Engineer: The target is acyl carrier protein from Glycomyces.

Target sequence: MHVRVRFAAPAERIAAGISAADGVVEAIDEDRRLLVLGGSDPLTMAAFLCMFDVDFELLDAGPVPDALHTVENRCRKASKSLQS

Starting minibinder: SPVKDAILEKMALMITVQEIFIDALDEIDGDEAEELRKEAKKLLRKFKKSAKDVANGDDDDEEAKKVLKKLRKDQKAFFAKFFKFERKRRAKKS

A model of the two together, with the target as the first chain:
């Protein structure tokens, strides 16, 4: 399965987060990049995207939006368990 | 400390993400998947220990930032290995 993600950032800010294994970065313009990420498991793909420090928009992502909600919910629970 | 609170929030994200990857590897058979799973669990233990150290107030803000930066670098290296493995597995699946 492939996920298309639009980042509002130049390639330099994206390149550090992308492995050579399955990521292809294409320029939209000077300040925006399109990432095409391949994978078999929507949850690991969503979790990986959450580790970027740049806002992103999912364009053609199949089950990944639902997986993002799952990741966010788990993070919220984990953060609360660390609070007093 | 707002700085430590922000660092702990990022560490919680890293821990949650790492657990998701371990769960994914638990579903995959083979020696390479087992080796990756062992590496992922070792890294998870490192994340949890560091988060406890920060939460207990042992580090100042500057030291906590350095720890987070190092842990993020370690996790990025793991991601590269995971997706390389998954690509090879996908190509060989019959």
């Amino acid at each position: 399965m492939h996920v298309r993600v639009r980042f509002a950032a130049p390639a330099e800010r994206i390149a550090a987060g992308i492995s050579a294994a399955d990521g292809v970065v294409e320029a939209i313009d000077e300040d925006r990049r399109l990432l095409v990420l391949g994978g078999s498991d929507p949850l690991t793909m969503a979790a990986f995207l959450c580790m970027f420090d740049v806002d992103f928009e999912l364009l053609d992502a199949g089950p990944v939006p639902d997986a993002l909600h799952t990741v966010e919910n788990r993070c919220r629970k984990a953060s609360k368990s660390l609070q007093s | 400390s707002p700085v430590k609170d922000a660092i702990l929030e990022k560490m919680a994200l890293m821990i949650t993400v790492q657990e998701i990857f371990i769960d994914a590897l638990d579903e995959i058979d083979g020696d390479e998947a087992e080796e990756l799973r062992k590496e992922a669990k070792k890294l998870l233990r490192k994340f949890k220990k560091s988060a406890k150290d920060v939460a207990n107030g042992d580090d100042d803000d500057e030291e906590a930032k350095k720890v987070l930066k190092k842990l993020r670098k370690d996790q990025k290296a793991f991601f590269a290995k995971f997706f390389k493995f998954e690509r090879k597995r996908r190509a060989k699946k019959s």

All structures and outcomes here are computed, not measured in experiments.

The first round makes the binder substitutions I20H and F82Q. What happens?

Analyst: Binder I20 rests against target L43, T44 and A47, and binder F82 against T44. The pair is predicted to impair binding severely, so the starting design remains the incumbent. No reliable bound arrangement emerges, possibly because polar side chains suit this largely nonpolar patch poorly.

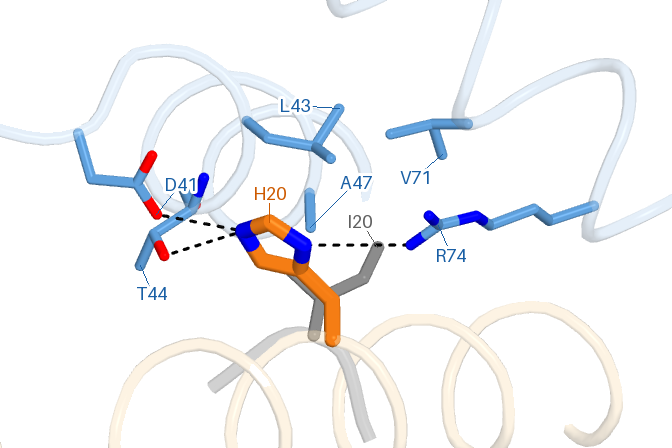
I20H near target L43, T44 and A47, with the old side chain gray, the new one orange and target residues blue. These views use one predicted model apiece and draw its polar contacts as dashes; the discussion ignores those that don't recur across predictions.

Engineer: What about A80G, where the alanine has no stable target contact?

Analyst: Computed binding is essentially unchanged, and alanine stays. The glycine forms a backbone hydrogen bond with target A20, apparently for no net benefit.

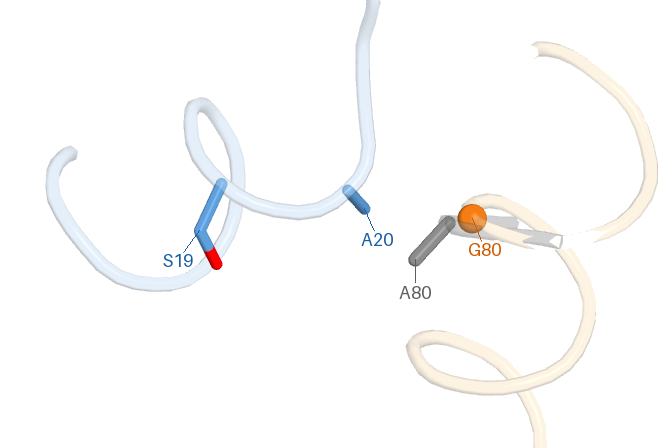
A80G beside target S19 and A20.

Engineer: Next come V17H and E86K. The valine touches target A47 and M51, and the glutamate hydrogen-bonds to the target's S40 backbone.

Analyst: Predicted affinity is lower, so neither is kept. The histidine meets target A47 and C50, the lysine finds no lasting partner, and binder L13 loses target C50 and M51. Either the missing hydrogen bond or disturbed packing could be responsible.

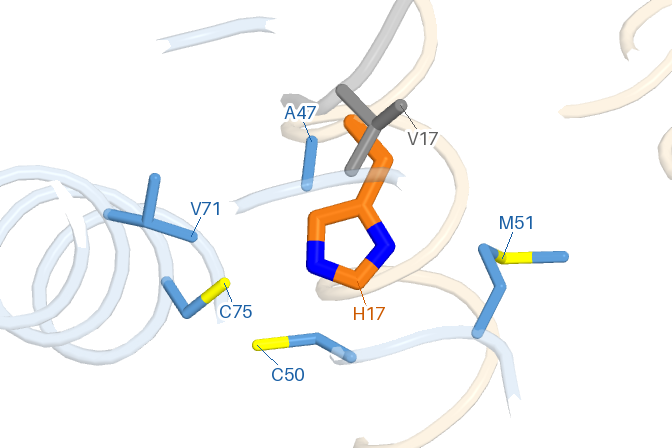
V17H among target A47, C50 and M51.

Engineer: How do Q75L and K76N fare? The originals only graze target M51 and A16, respectively.

Analyst: This design scores above the incumbent and replaces it. The leucine settles against target M51, the asparagine skims A16 and A20, and binder I20 gains target V71. Hydrophobic contact with methionine plausibly helps, though neither substitution is tested alone.

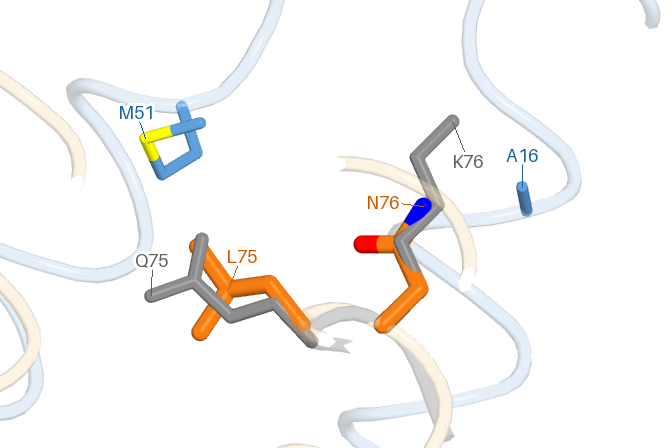
Q75L and K76N with target M51 and A16.

Engineer: And A80I with R87L? The alanine now contacts target A20, while the arginine lies against target D22 and forms a salt bridge with it.

Analyst: Computed binding goes down, and both are dropped. Each new side chain touches the same partner, but leucine cannot pair with a charge. The lost bridge is a likely cost, although isoleucine's bulk may contribute.

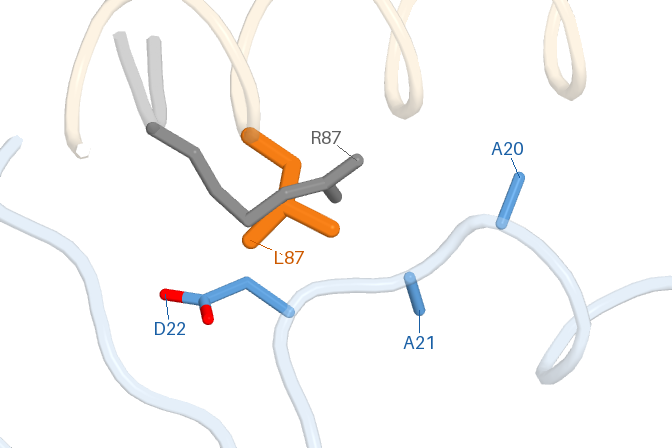
R87L near target A20, A21 and D22.

Engineer: This round pairs D5P with F82Y. The aspartate has no consistent partner, and the phenylalanine now just brushes target T44.

Analyst: Together they are predicted to improve binding, and both carry forward. The proline makes a backbone hydrogen bond to target Q83, which binder L8 now also contacts, while the tyrosine still only brushes T44. That suggests better seating of the start of the binder's first helix.

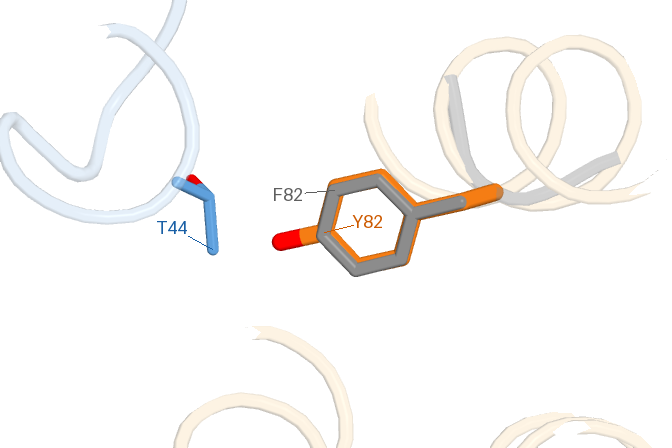
F82Y beside target T44.

Engineer: What of T16V and V17A? The threonine sits against target R74 and C75, the valine against A47 and M51.

Analyst: The result scores level with the incumbent, which stays. Binder V16 keeps the threonine's partners, but A17 hardly reaches target A47, and binder I20 loses that residue. Some thinning of the packing seems tolerable, unless the substitutions offset each other.

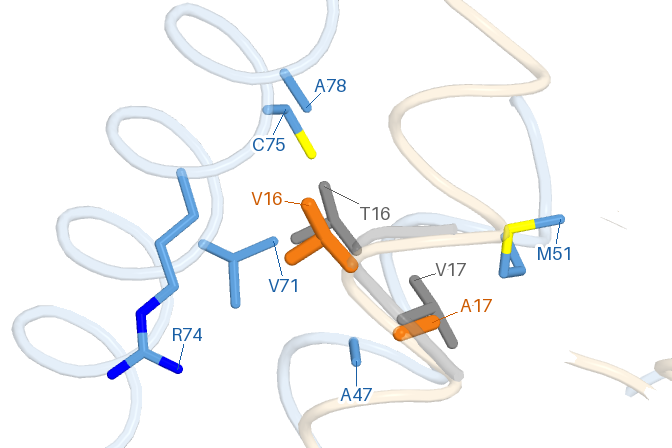
T16V and V17A facing target A47, M51, R74 and C75.

Engineer: Binder F79 leans on target F48 and M51. What does F79I do?

Analyst: Predicted affinity is about the same, so phenylalanine remains. Isoleucine retains only target F48, suggesting that this position's contact with M51 is dispensable.

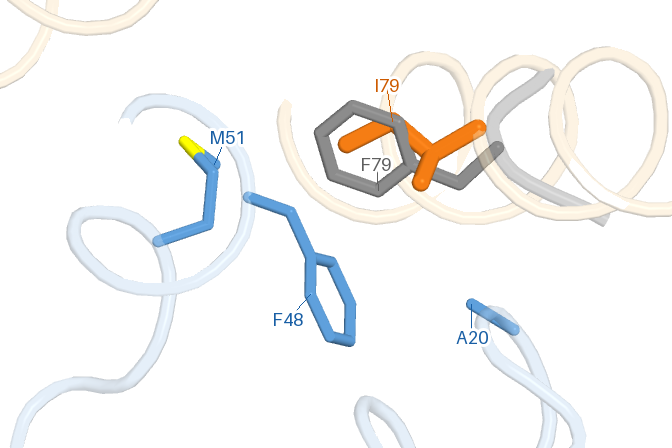
F79I near target F48 and M51.

Engineer: A80G comes up again, now with the alanine touching target A20.

Analyst: Computed binding holds steady, and the incumbent stands. Glycine makes only faint contact there, so the alanine's methyl group probably adds little.

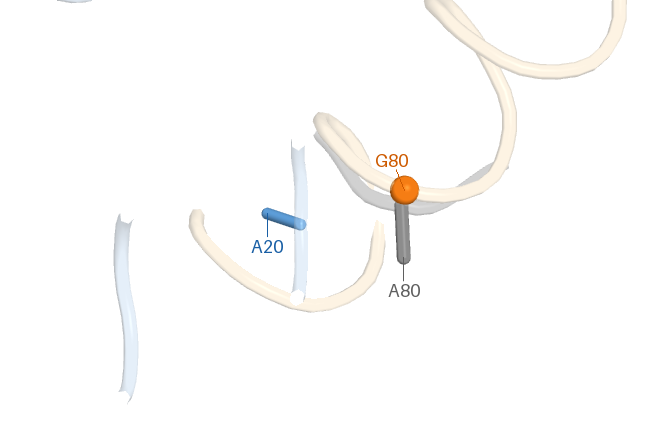
A80G next to target A20.

Engineer: How about E86D? The glutamate hydrogen-bonds to target S40, including its backbone.

Analyst: Computed binding goes up, and aspartate is adopted. It preserves those bonds, while binder R90 gains contact with S40. The shorter acid may hold the same target loop with less flexibility to lose.

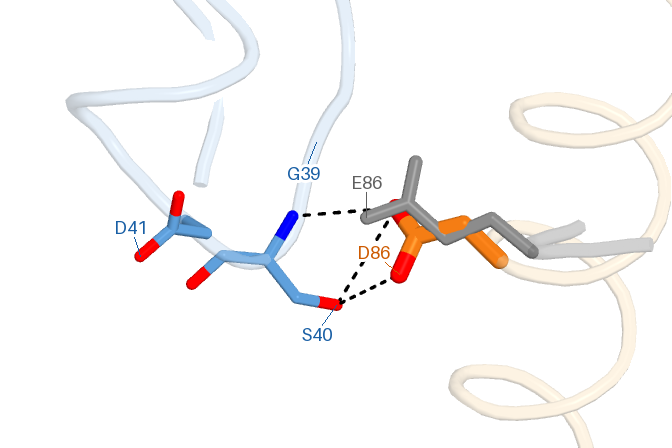
E86D alongside target G39, S40 and D41.

Engineer: Next are F79N and F83N. Both rings contact target F48, and the first also reaches M51.

Analyst: There is no appreciable change in predicted affinity, and neither is retained. Binder N79 keeps target F48, while binder N83 and N76 hydrogen-bond to the target backbone at A20 and A16, respectively. New polar bonds may balance the lost packing.

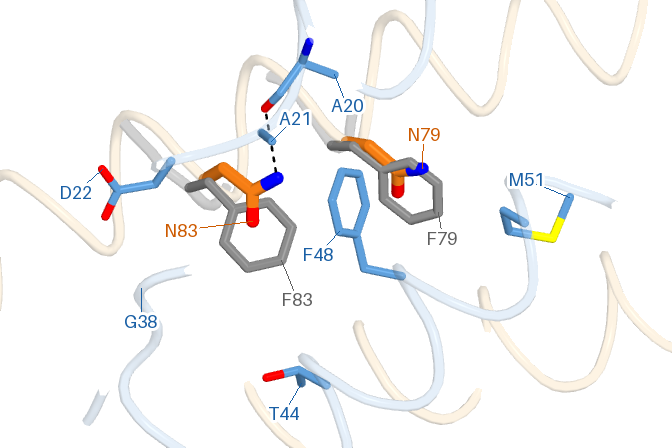
F83N and F79N around target A20, F48 and M51.

Engineer: What follows from L13Y and F83H? The leucine touches target C50, M51 and C75, and the phenylalanine touches F48.

Analyst: Predicted affinity is higher, making this the incumbent. The tyrosine keeps only target C75, but the histidine hydrogen-bonds to the target's A20 backbone and nestles against A21, D22 and F48. Binder L8 also gains target L82. A ring that can both pack and hydrogen-bond may suit this loop's edge, though the tyrosine's share is unresolved.

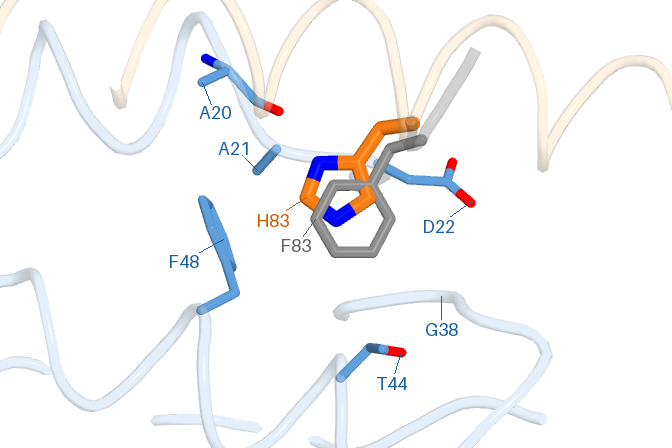
F83H among target A20, A21, D22 and F48.

Engineer: Now R72W with D86A. The arginine forms a salt bridge with target D53 and bonds to the M51 backbone, while the aspartate bonds to target S40.

Analyst: The design scores far below the incumbent and is discarded. Tryptophan merely grazes M51, and alanine has no stable partner. Binder Y13 gains hydrogen bonds to the target backbone, but these apparently cannot replace the polar anchors removed together.

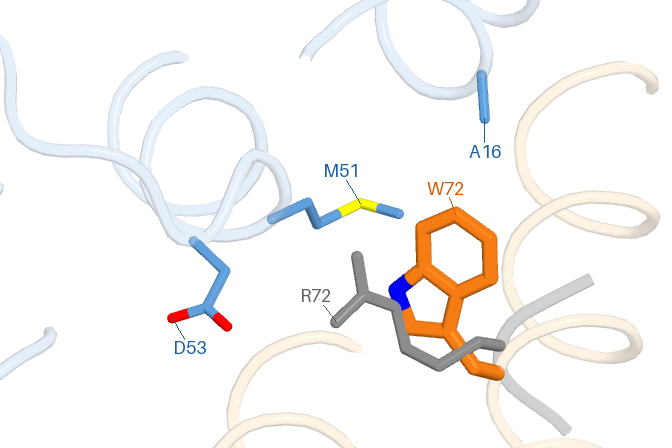
R72W near target M51 and D53.

Engineer: And F21L with F79Y? Binder F21 contacts target T44, and F79 still meets target F48 and M51.

Analyst: Computed binding drops sharply, so both phenylalanines stay. The replacements keep the same partners, yet binder M14, I20 and H83 lose target M51, V71 and F48, respectively. The smaller leucine or added hydroxyl may shift the fit, but the contacts do not clearly explain so large a fall.

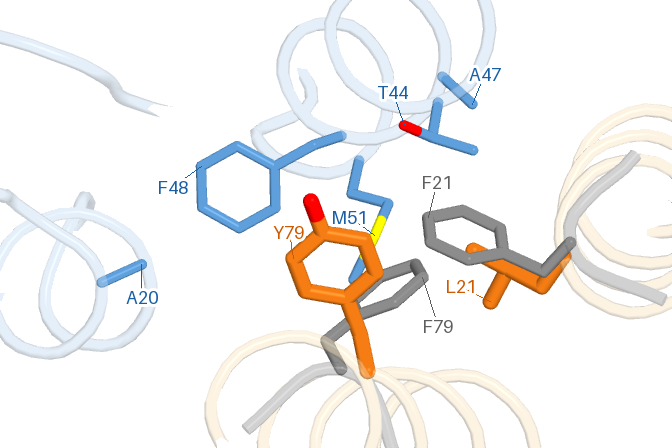
F79Y and F21L with target T44, F48 and M51.

Engineer: What about E9H and Y13G? The glutamate skims target S79 and Q83, and the tyrosine rests on C75.

Analyst: They score about even with the incumbent and are not carried forward. The histidine contacts and hydrogen-bonds to target S79, while the glycine scarcely reaches M51 and C75. A gain and a loss may cancel.

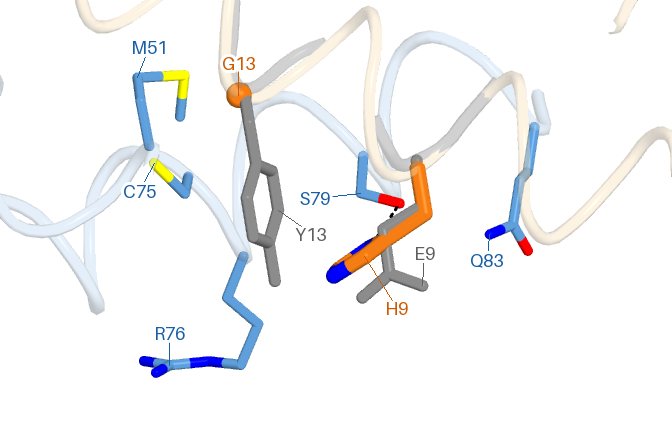
Y13G and E9H near target M51, C75 and S79.

Engineer: Binder K10 has a salt bridge with target D53. How does K10R compare?

Analyst: Predicted binding is much the same, and lysine stays. Arginine keeps the bridge and binder A12 gains target L82, so either positive side chain seems adequate.

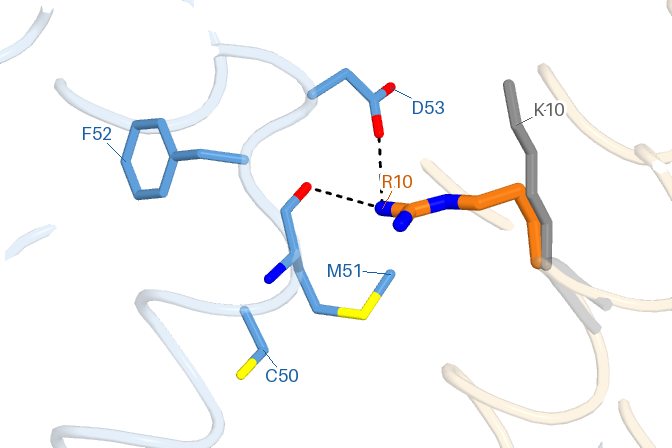
K10R beside target D53.

Engineer: Then V17A with H83F? The valine contacts target A47 and M51, while the histidine bonds to target A20 and touches A21, D22 and F48.

Analyst: The pair is predicted to impair binding and is rejected. Alanine only brushes A47, and phenylalanine keeps just F48. Since V17A is tolerated alongside T16V, losing the histidine is the likelier cause, though the backgrounds differ.

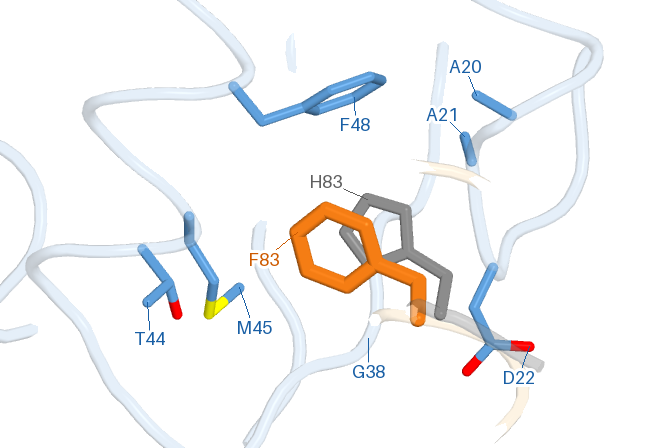
H83F facing target A20, A21, D22 and F48.

Engineer: Which design is best overall?

Analyst: The incumbent carrying D5P, L13Y, Q75L, K76N, F82Y, F83H and E86D. Its predicted affinity is far higher than the starting design's, and its interface is modelled with confidence.

Final sequence: SPVKPAILEKMAYMITVQEIFIDALDEIDGDEAEELRKEAKKLLRKFKKSAKDVANGDDDDEEAKKVLKKLRKDLNAFFAKYHKFDRKRRAKKS

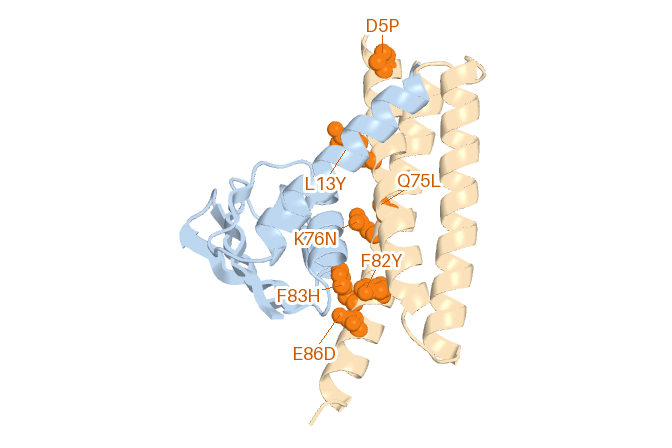
The final complex, with the target pale blue, the binder pale orange and side chains that differ from the start as orange spheres.

Engineer: What does this target want from a binder?

Analyst: The predictions favor a nonpolar center with polar anchors around it, supplied mainly by the binder's first and third helices. Hydrophobic binder I20 and F21 cover the patch around target T44, while binder M14, V17, L75 and F79 surround target M51. Binder P5 and L8 extend the interface to target Q83.

At the edges, they favor positive side chains at binder positions 10 and 72 for target D53, and at 87 and 90 for target D22. They also favor a short acid at binder 86 for target S40, the only gain isolated by a single substitution, and probably histidine at binder 83.

Binder positions 13, 79 and 80 appear to tolerate smaller residues. The predictions disfavor designs that strip the charged anchors, put polar residues at binder 20 and 82 as in I20H with F82Q, or combine F21L with F79Y, although each of these warnings rests on paired substitutions.